Student: The target is a DUF427 domain-containing protein from Alphaproteobacteria: MPQDILEQAGTPDHPITVERAPGRVTLSAKGTKLAETADALILREGRYPPTYYIPKSTLPKDLLEQASKVTHCPYKGDATHWKATLADGQGIDPIAWSYENPIQGMTSIQGYLGFYISAFDGVFDPPPQ

The starting design is a 63-residue minibinder: QSAEELEEEAMDAFAEVMERILEAIDRLIELVPESRHPRLKRRLRRLRQRAFKIWKAAFEGYP

Predicted structure:
């Protein structure tokens, strides 16, 4: 079934789309599940690889602490960053970002988390497409 | 042609190649039956994961 596009933004040279991810998505680190949700979004942006955005509420309580890093995307707004200490005691700063006040045209991702998967060897199953 | 233009062309080509690599690996994963070749299928999934992380790392810092 084709996915419905929730939002479109960017430019012809840097297009951005947000769609609902089909089915359930799990995020794990070194074999330990961090999150599982049926409410994931897929963001596709220009020449970047596709990226899952998942609801913050799917993470274990108190896993995330706000980090000091803030970045700006001209199409999405300011990204708040988060740090975490994983079950093996590894601290990851930052592990994730979220747009708490996204620019109009990207409201679907408000409060959803994107992840720096390379920072903690994160694995999404299924992989984003 | 400026160095900036060459870098942009290289990054565009890299992204295009990475997308094609992931599509090819996904096709292979689809073709390999889990029941007959579970270890090959698992290795292909790991290869897919590594390839995706290479692409992701090249554009790291773009939340």
């Amino acid at each position: 079934m084709p996915q419905d596009i929730l939002e479109q933004a960017g430019t012809p040279d840097h297009p951005i789309t947000v769609e609902r991810a089909p089915g359930r998505v799990t995020l794990s680190a070194k074999g330990t599940k961090l999150a599982e949700t049926a409410d994931a979004l897929i963001l596709r942006e220009g020449r970047y690889p596709p990226t899952y955005y998942i609801p913050k509420s799917t993470l274990p309580k108190d896993l995330l602490e706000q980090a000091s890093k803030v970045t700006h995307c001209p199409y999405k707004g300011d990204a708040t960053h988060w740090k975490a200490t994983l079950a093996d005691g590894q601290g990851i700063d930052p592990i994730a970002w979220s747009y708490e006040n996204p620019i109009q045209g990207m409201t679907s991702i408000q409060g959803y988390l994107g992840f720096y998967i390379s920072a903690f060897d994160g694995v999404f199953d299924p992989p984003p497409q | 042609q400026s160095a900036e233009e060459l870098e942009e062309e290289a990054m565009d080509a890299f992204a295009e190649v990475m997308e094609r690599i992931l599509e090819a690996i996904d096709r292979l994963i689809e073709l390999v039956p889990e029941s007959r070749h579970p270890r090959l299928k698992r290795r292909l999934r790991r290869l897919r994961q590594r390839a995706f992380k290479i692409w992701k790392a090249a554009f790291e810092g773009y939340p």

How does it sit?

Tutor: Every structure and outcome here is a computed prediction, with no assay behind it. On the binder's first helix, E8 and D12 form salt bridges with target R47, and A15 rests against it. On the second, F52, W55, K56 and F59 cover the target loop from R47 to P50. Binder R48 reaches target P127 and P128, while K53 pairs with target D121. In the binder's tail, Y62 lies against target Y48, and P63 against target W97.

This design is our first reference. Each candidate is built on the reference, and its changes carry forward only if it does better.

Student: What happens with E8D, W55R and F59W?

Tutor: Predicted affinity falls sharply, and no reliable binding position emerges. All three original residues touch target R47. Putting an arginine beside it may cause repulsion, but the changes can't be judged separately.

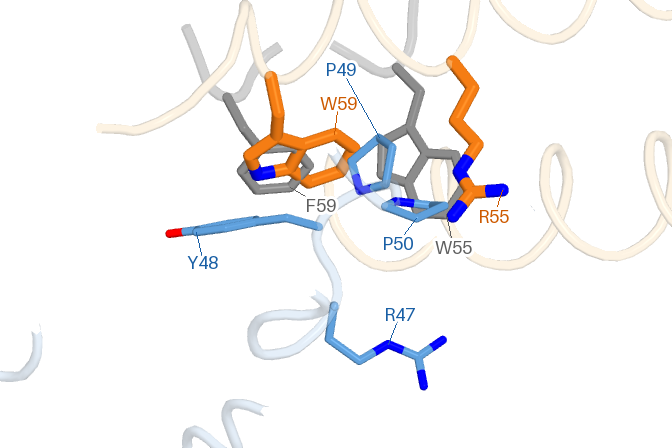
W55R and F59W beside target R47 to P50, with old side chains gray, new ones orange and target residues blue. Only one of the repeated predictions is pictured each time, with dashes for its possible hydrogen bonds; the discussion ignores those that don't recur across predictions.

Student: And F52Y, W55Y and G61D?

Tutor: The predicted effect is positive, so this becomes the reference. Binder Y52, a phenylalanine ring plus a hydroxyl, keeps touching target P128 and adds a hydrogen bond to the target's P50 backbone. Y55 retains the tryptophan's bond to the target's R47 backbone. Where glycine only grazed target Y116, D61 lies against it and hydrogen-bonds to target S118. The added polar anchors plausibly help, though no single change can take the credit.

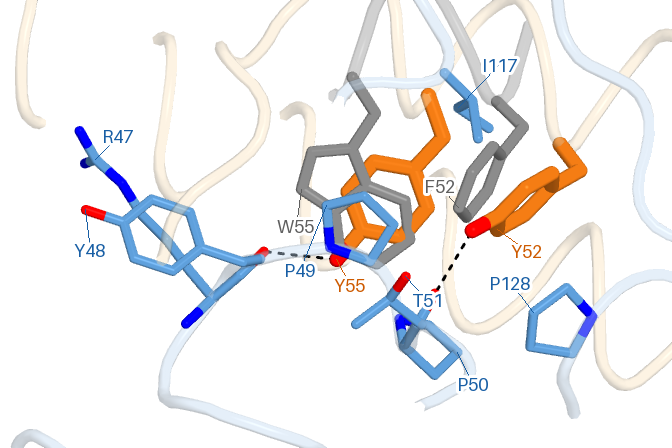
F52Y and W55Y with target R47 to T51, I117 and P128.

Student: How about A15L, E19Q and F59L?

Tutor: They are predicted to be very harmful. Binder L15 and L59 both give up close contact with target R47, and Q19 merely brushes it. Alanine and a flat ring may fit around that arginine better than branched leucines do.

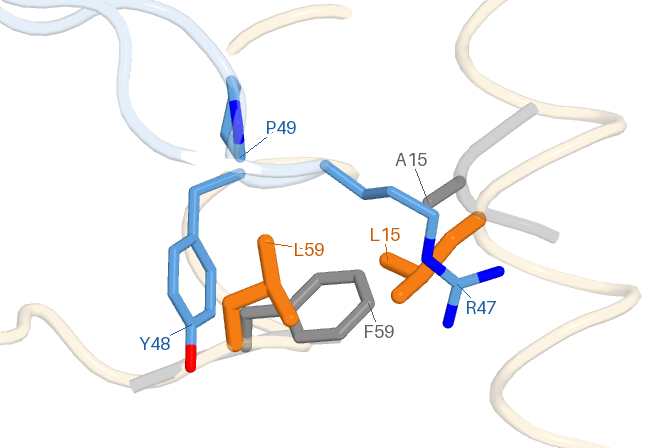
F59L and A15L near target R47, Y48 and P49.

Student: What do D26L, R48L and Y52M do?

Tutor: Predicted affinity drops steeply, and the binder's placement becomes uncertain. The original residues meet the target's end, P127 to Q129. The replacements also lack the polar groups with which binder R48 and Y52 bond to the target backbone, which may contribute.

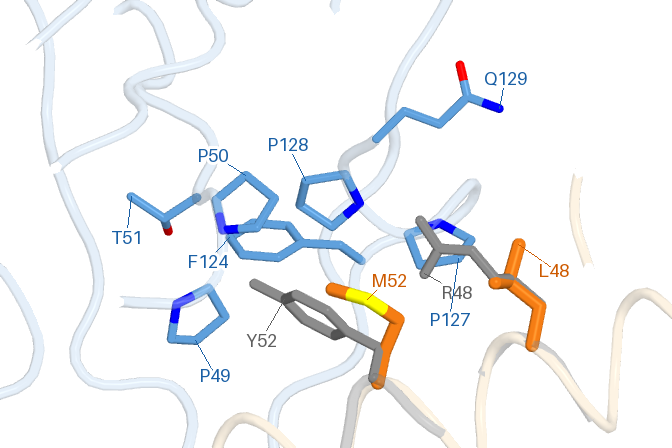
Y52M and R48L, overlaid on the reference pose, near target P50 and P127 to Q129.

Student: Suppose we take D26M, F59Y and D61N.

Tutor: That is predicted to be harmless, but no better, so the reference stays. Binder M26 still touches target Q129, and Y59 keeps target Y48 and P49 while leaving R47. N61 loses the aspartate's contacts, but binder E60 picks up a hydrogen bond to target S118, perhaps compensating.

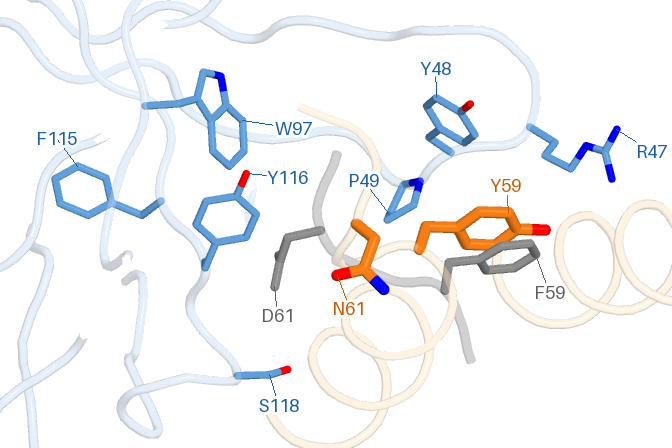
F59Y and D61N with target R47 to P49, Y116 and S118.

Student: What of D12E, Q49L and Y55D?

Tutor: The predicted effect is strongly negative, and the binder sits differently. Its E12 and D55 have no lasting contacts, so a salt bridge and a backbone bond to target R47 are gone. Binder L49 touches target P74 and Y75, whereas glutamine bonded to target F124. Losing the ring at 55 may help unseat the binder.

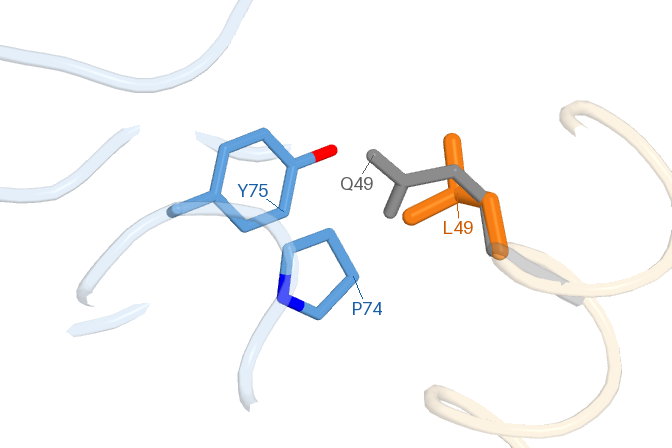
Q49L beside target P74 and Y75, with the old binder overlaid on the new pose.

Student: And F59P, D61E and Y62I?

Tutor: Predicted affinity falls a long way. Binder E61 still bonds to the target's S118 backbone, but P59 and I62 keep only target Y48. The tyrosine at 62 also reached target L43, E45 and P49. Removing both rings probably leaves this loop poorly covered, and proline may distort the helix end.

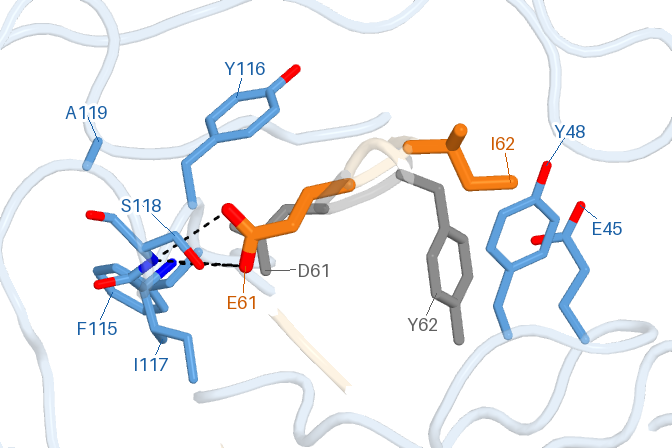
D61E and Y62I with target E45, Y48 and F115 to A119.

Student: Where do R48K, Y55D and Y62K lead?

Tutor: To a large fall in predicted affinity, with no dependable pose. Lysine keeps the charge at binder position 48, but both tyrosines that lay against target Y48 become charged residues, presumably poor partners for an aromatic ring.

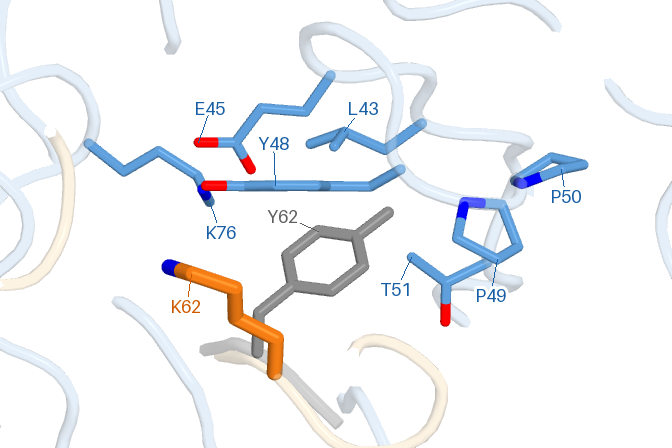
Y62K with target L43, E45, Y48 to T51 and K76.

Student: What about E19R, D26E and Y62W?

Tutor: Predicted affinity is essentially unchanged, and the reference stands. Binder R19 stays at the fringe, and E26 still touches target Q129. W62 keeps target Y48 and P49 covered and hydrogen-bonds to target E45, so another large ring can serve here.

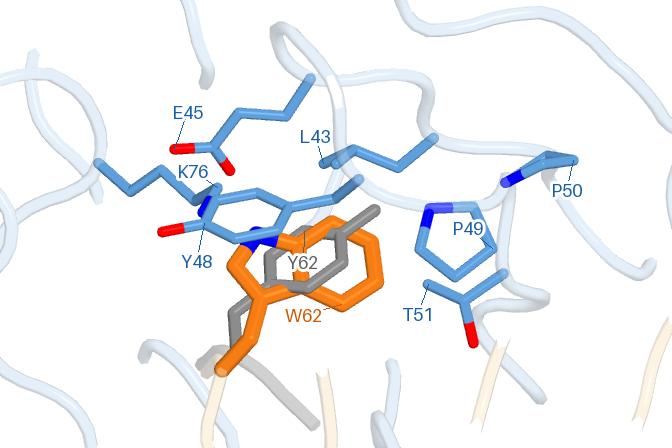
Y62W with target L43, E45, Y48 to T51 and K76.

Student: How do R48G, Y55F and D61R fare?

Tutor: The predicted effect is heavily negative. Binder G48 hardly reaches target P127, and R61 loses the hold on target Y116 and S118. F55 still lies against target Y48 and P49 but has no hydroxyl for the R47 backbone. Three anchors weaken together, and their shares are unclear.

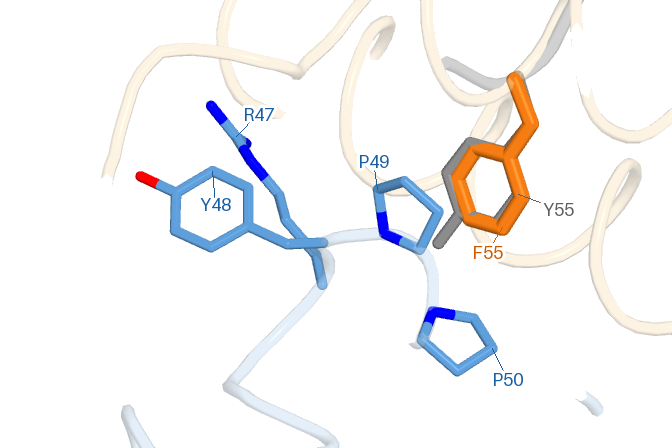
Y55F against target R47 to P50.

Student: And M11Q, Y62W and P63L?

Tutor: Together they are predicted to be severely harmful. Binder Q11, like the methionine, only skims target R47. The tail shifts: L63 touches target Y48 instead of W97 and Y116, proline's backbone bonds to target K76 and Y99 disappear, and W62 has no stable partner. Since tryptophan was tolerated earlier, I suspect the loss of the rigid proline.

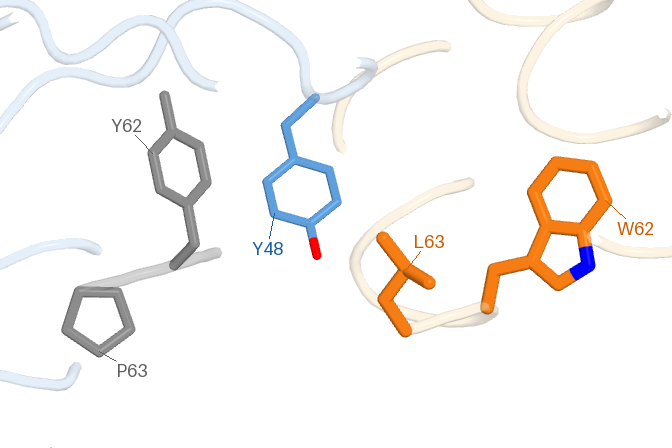
P63L and Y62W near target Y48, with the old binder overlaid on the new pose.

Student: What comes of A15K, Y52L and F59R?

Tutor: Predicted affinity plunges, and no convincing complex forms. Two positive charges replace residues that touched target R47, which could repel it. Leucine at binder position 52 also cannot make the tyrosine's bond to target P50.

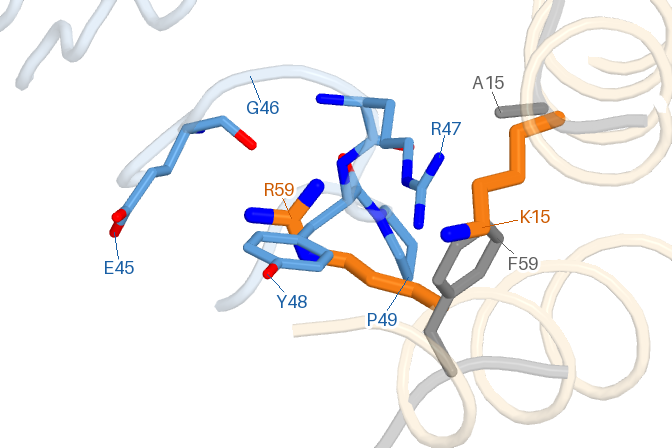
F59R and A15K, overlaid on the reference pose, near target E45 to P49.

Student: What about A15G, R48Q and Y52F?

Tutor: The predicted effect is negative. Binder G15 loses target R47, while Q48 and F52 keep touching the target's prolines but drop their backbone bonds to P128 and P50. Binder Y55 also loses its bond to target R47, suggesting a looser fit overall.

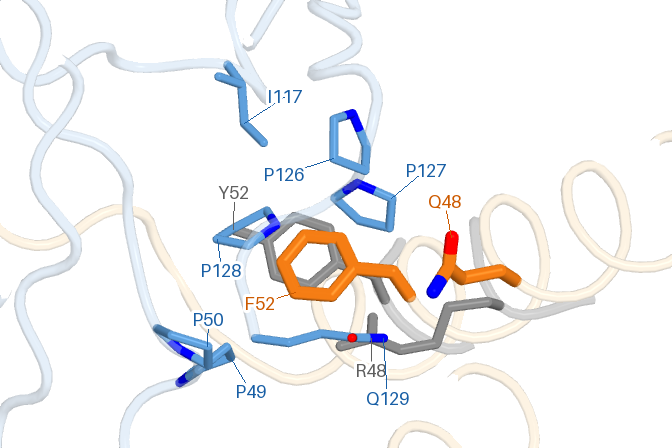
Y52F and R48Q with target P49, P50, I117 and P126 to Q129.

Student: And E9A, K53I and K56M?

Tutor: This candidate is predicted to be helpful and becomes the reference. Binder I53 trades lysine's salt bridge with target D121 for packing against target I117, S118 and D121. M56 touches target P49 and I117 as lysine did, but without a charge. Position 9 has no lasting contact either way. Nonpolar side chains probably suit the greasy patch around I117, and binder R50 pairs with target D121 in this design.

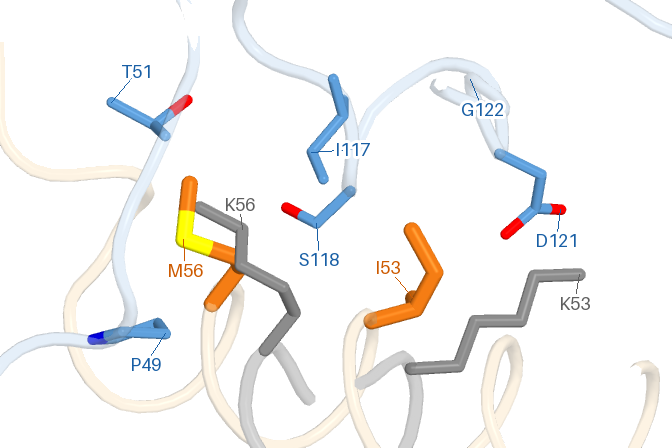
K53I and K56M with target P49, T51, I117, S118, D121 and G122.

Student: What do R48M, Y55W and D61M give?

Tutor: A steep fall in predicted affinity. Binder M48 keeps target P127, and W55 retains the bond to target R47. The clearest loss is at M61, which only grazes the pocket where aspartate touched target W97 and Y116 and bonded to I117 and S118. That may matter, though an earlier candidate tolerated asparagine here.

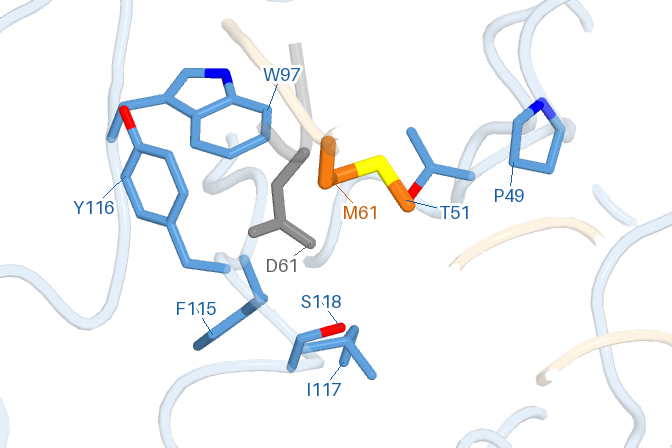
D61M near target P49, T51, W97 and F115 to S118.

Student: How about R50S, Y62W and P63T?

Tutor: They are predicted to be highly harmful. Binder S50 loses the salt bridge to target D121. W62 keeps only target Y48, giving up tyrosine's backbone bonds to target L43 and P49. T63 gains a bond to target T71 but loses the one to Y99. Perhaps tryptophan fits only with proline beside it.

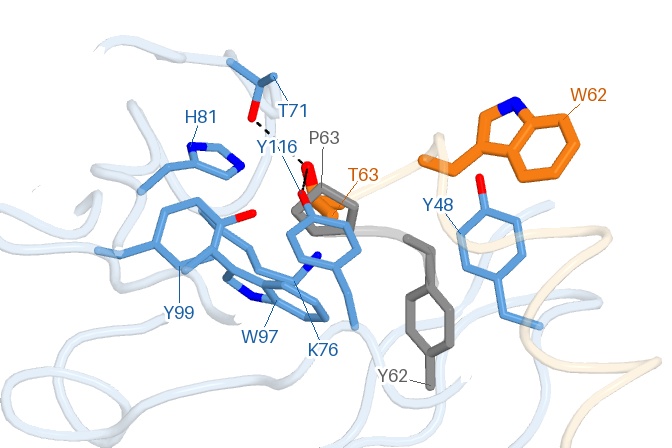
Y62W and P63T with target Y48, T71, W97, Y99 and Y116.

Student: And D12E, D61G and P63R?

Tutor: The predicted effect is sharply negative. Binder E12 preserves the salt bridge to target R47, but G61 and R63 both let go of target W97 and Y116. A floppier, poorly anchored tail is the likely explanation.

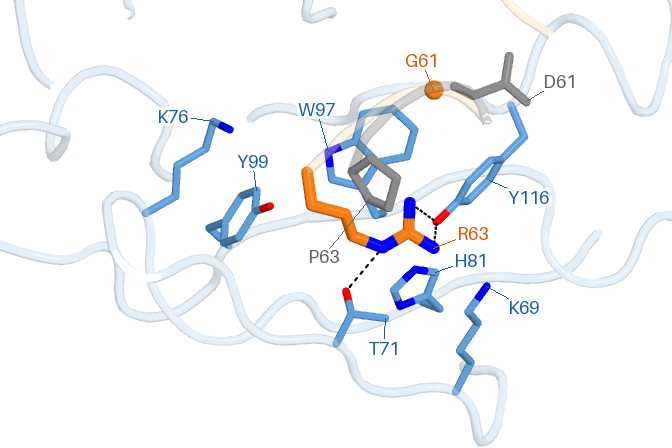
P63R and D61G with target T71, K76, W97, Y99 and Y116.

Student: What happens with A15V, Y55R and D61I?

Tutor: Predicted affinity falls drastically, with no trustworthy pose. Arginine again replaces a ring next to target R47, valine adds bulk beside it, and isoleucine cannot make the aspartate's side-chain bond to target S118. Any of these could contribute.

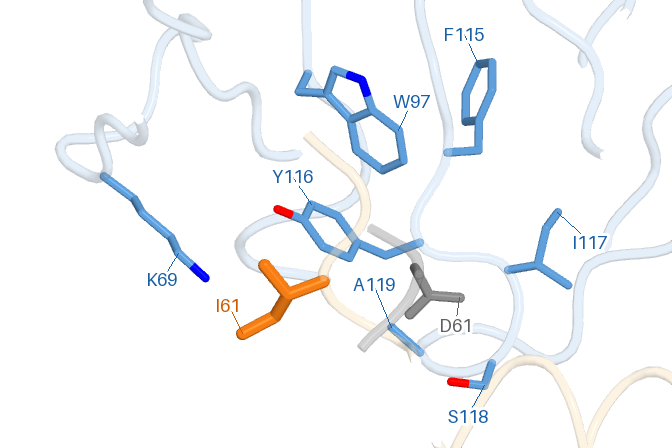
D61I near target W97 and F115 to A119.

Student: And Y52D, E60Q and P63V?

Tutor: That set is predicted to be very harmful. Binder V63 retains proline's contacts, and Q60 gains a bond to target S118. D52, however, loses the bond to target P50 and scarcely reaches target I117 and P128. A short, charged side chain in this nonpolar site looks the likeliest cause.

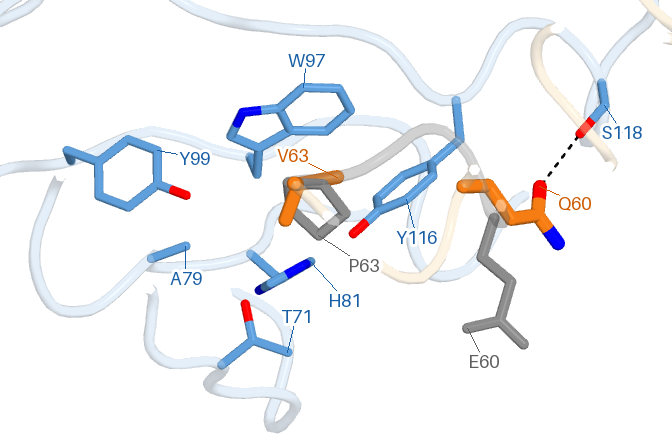
P63V and E60Q with target W97, Y99, Y116 and S118.

Student: Which design is best overall?

Tutor: The one combining F52Y, W55Y and G61D with E9A, K53I and K56M. Its predicted affinity is far above the starting design's, and its interface is modelled with confidence: QSAEELEEAAMDAFAEVMERILEAIDRLIELVPESRHPRLKRRLRRLRQRAYIIYMAAFEDYP

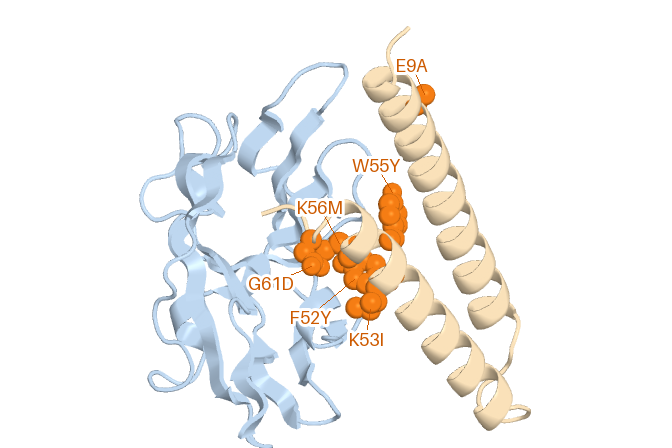
The final complex, with the target pale blue, the binder pale orange and side chains that differ from the start as orange spheres.

Student: So what does this target want from a binder?

Tutor: The predictions favor surrounding target R47 with acidic residues at binder positions 8 and 12 and a small alanine at 15. Along the target's R47 to P50 loop they favor rings: tyrosines at 52 and 55, which both pack and bond to the backbone, phenylalanine or tyrosine at 59, and tyrosine at 62, where tryptophan is less dependable.

Near target I117, they favor nonpolar residues at binder positions 53 and 56, flanked by arginines at 48 and 50 for target P127 and D121. In the tail, aspartate at 61 and proline at 63 hold the region around target W97, Y116 and S118.

They disfavor replacing the rings with charged or aliphatic side chains, putting positive charge at 15, 55 or 59, and loosening the tail. Because every candidate combines changes, these preferences are inferred from patterns and are less certain for any one position.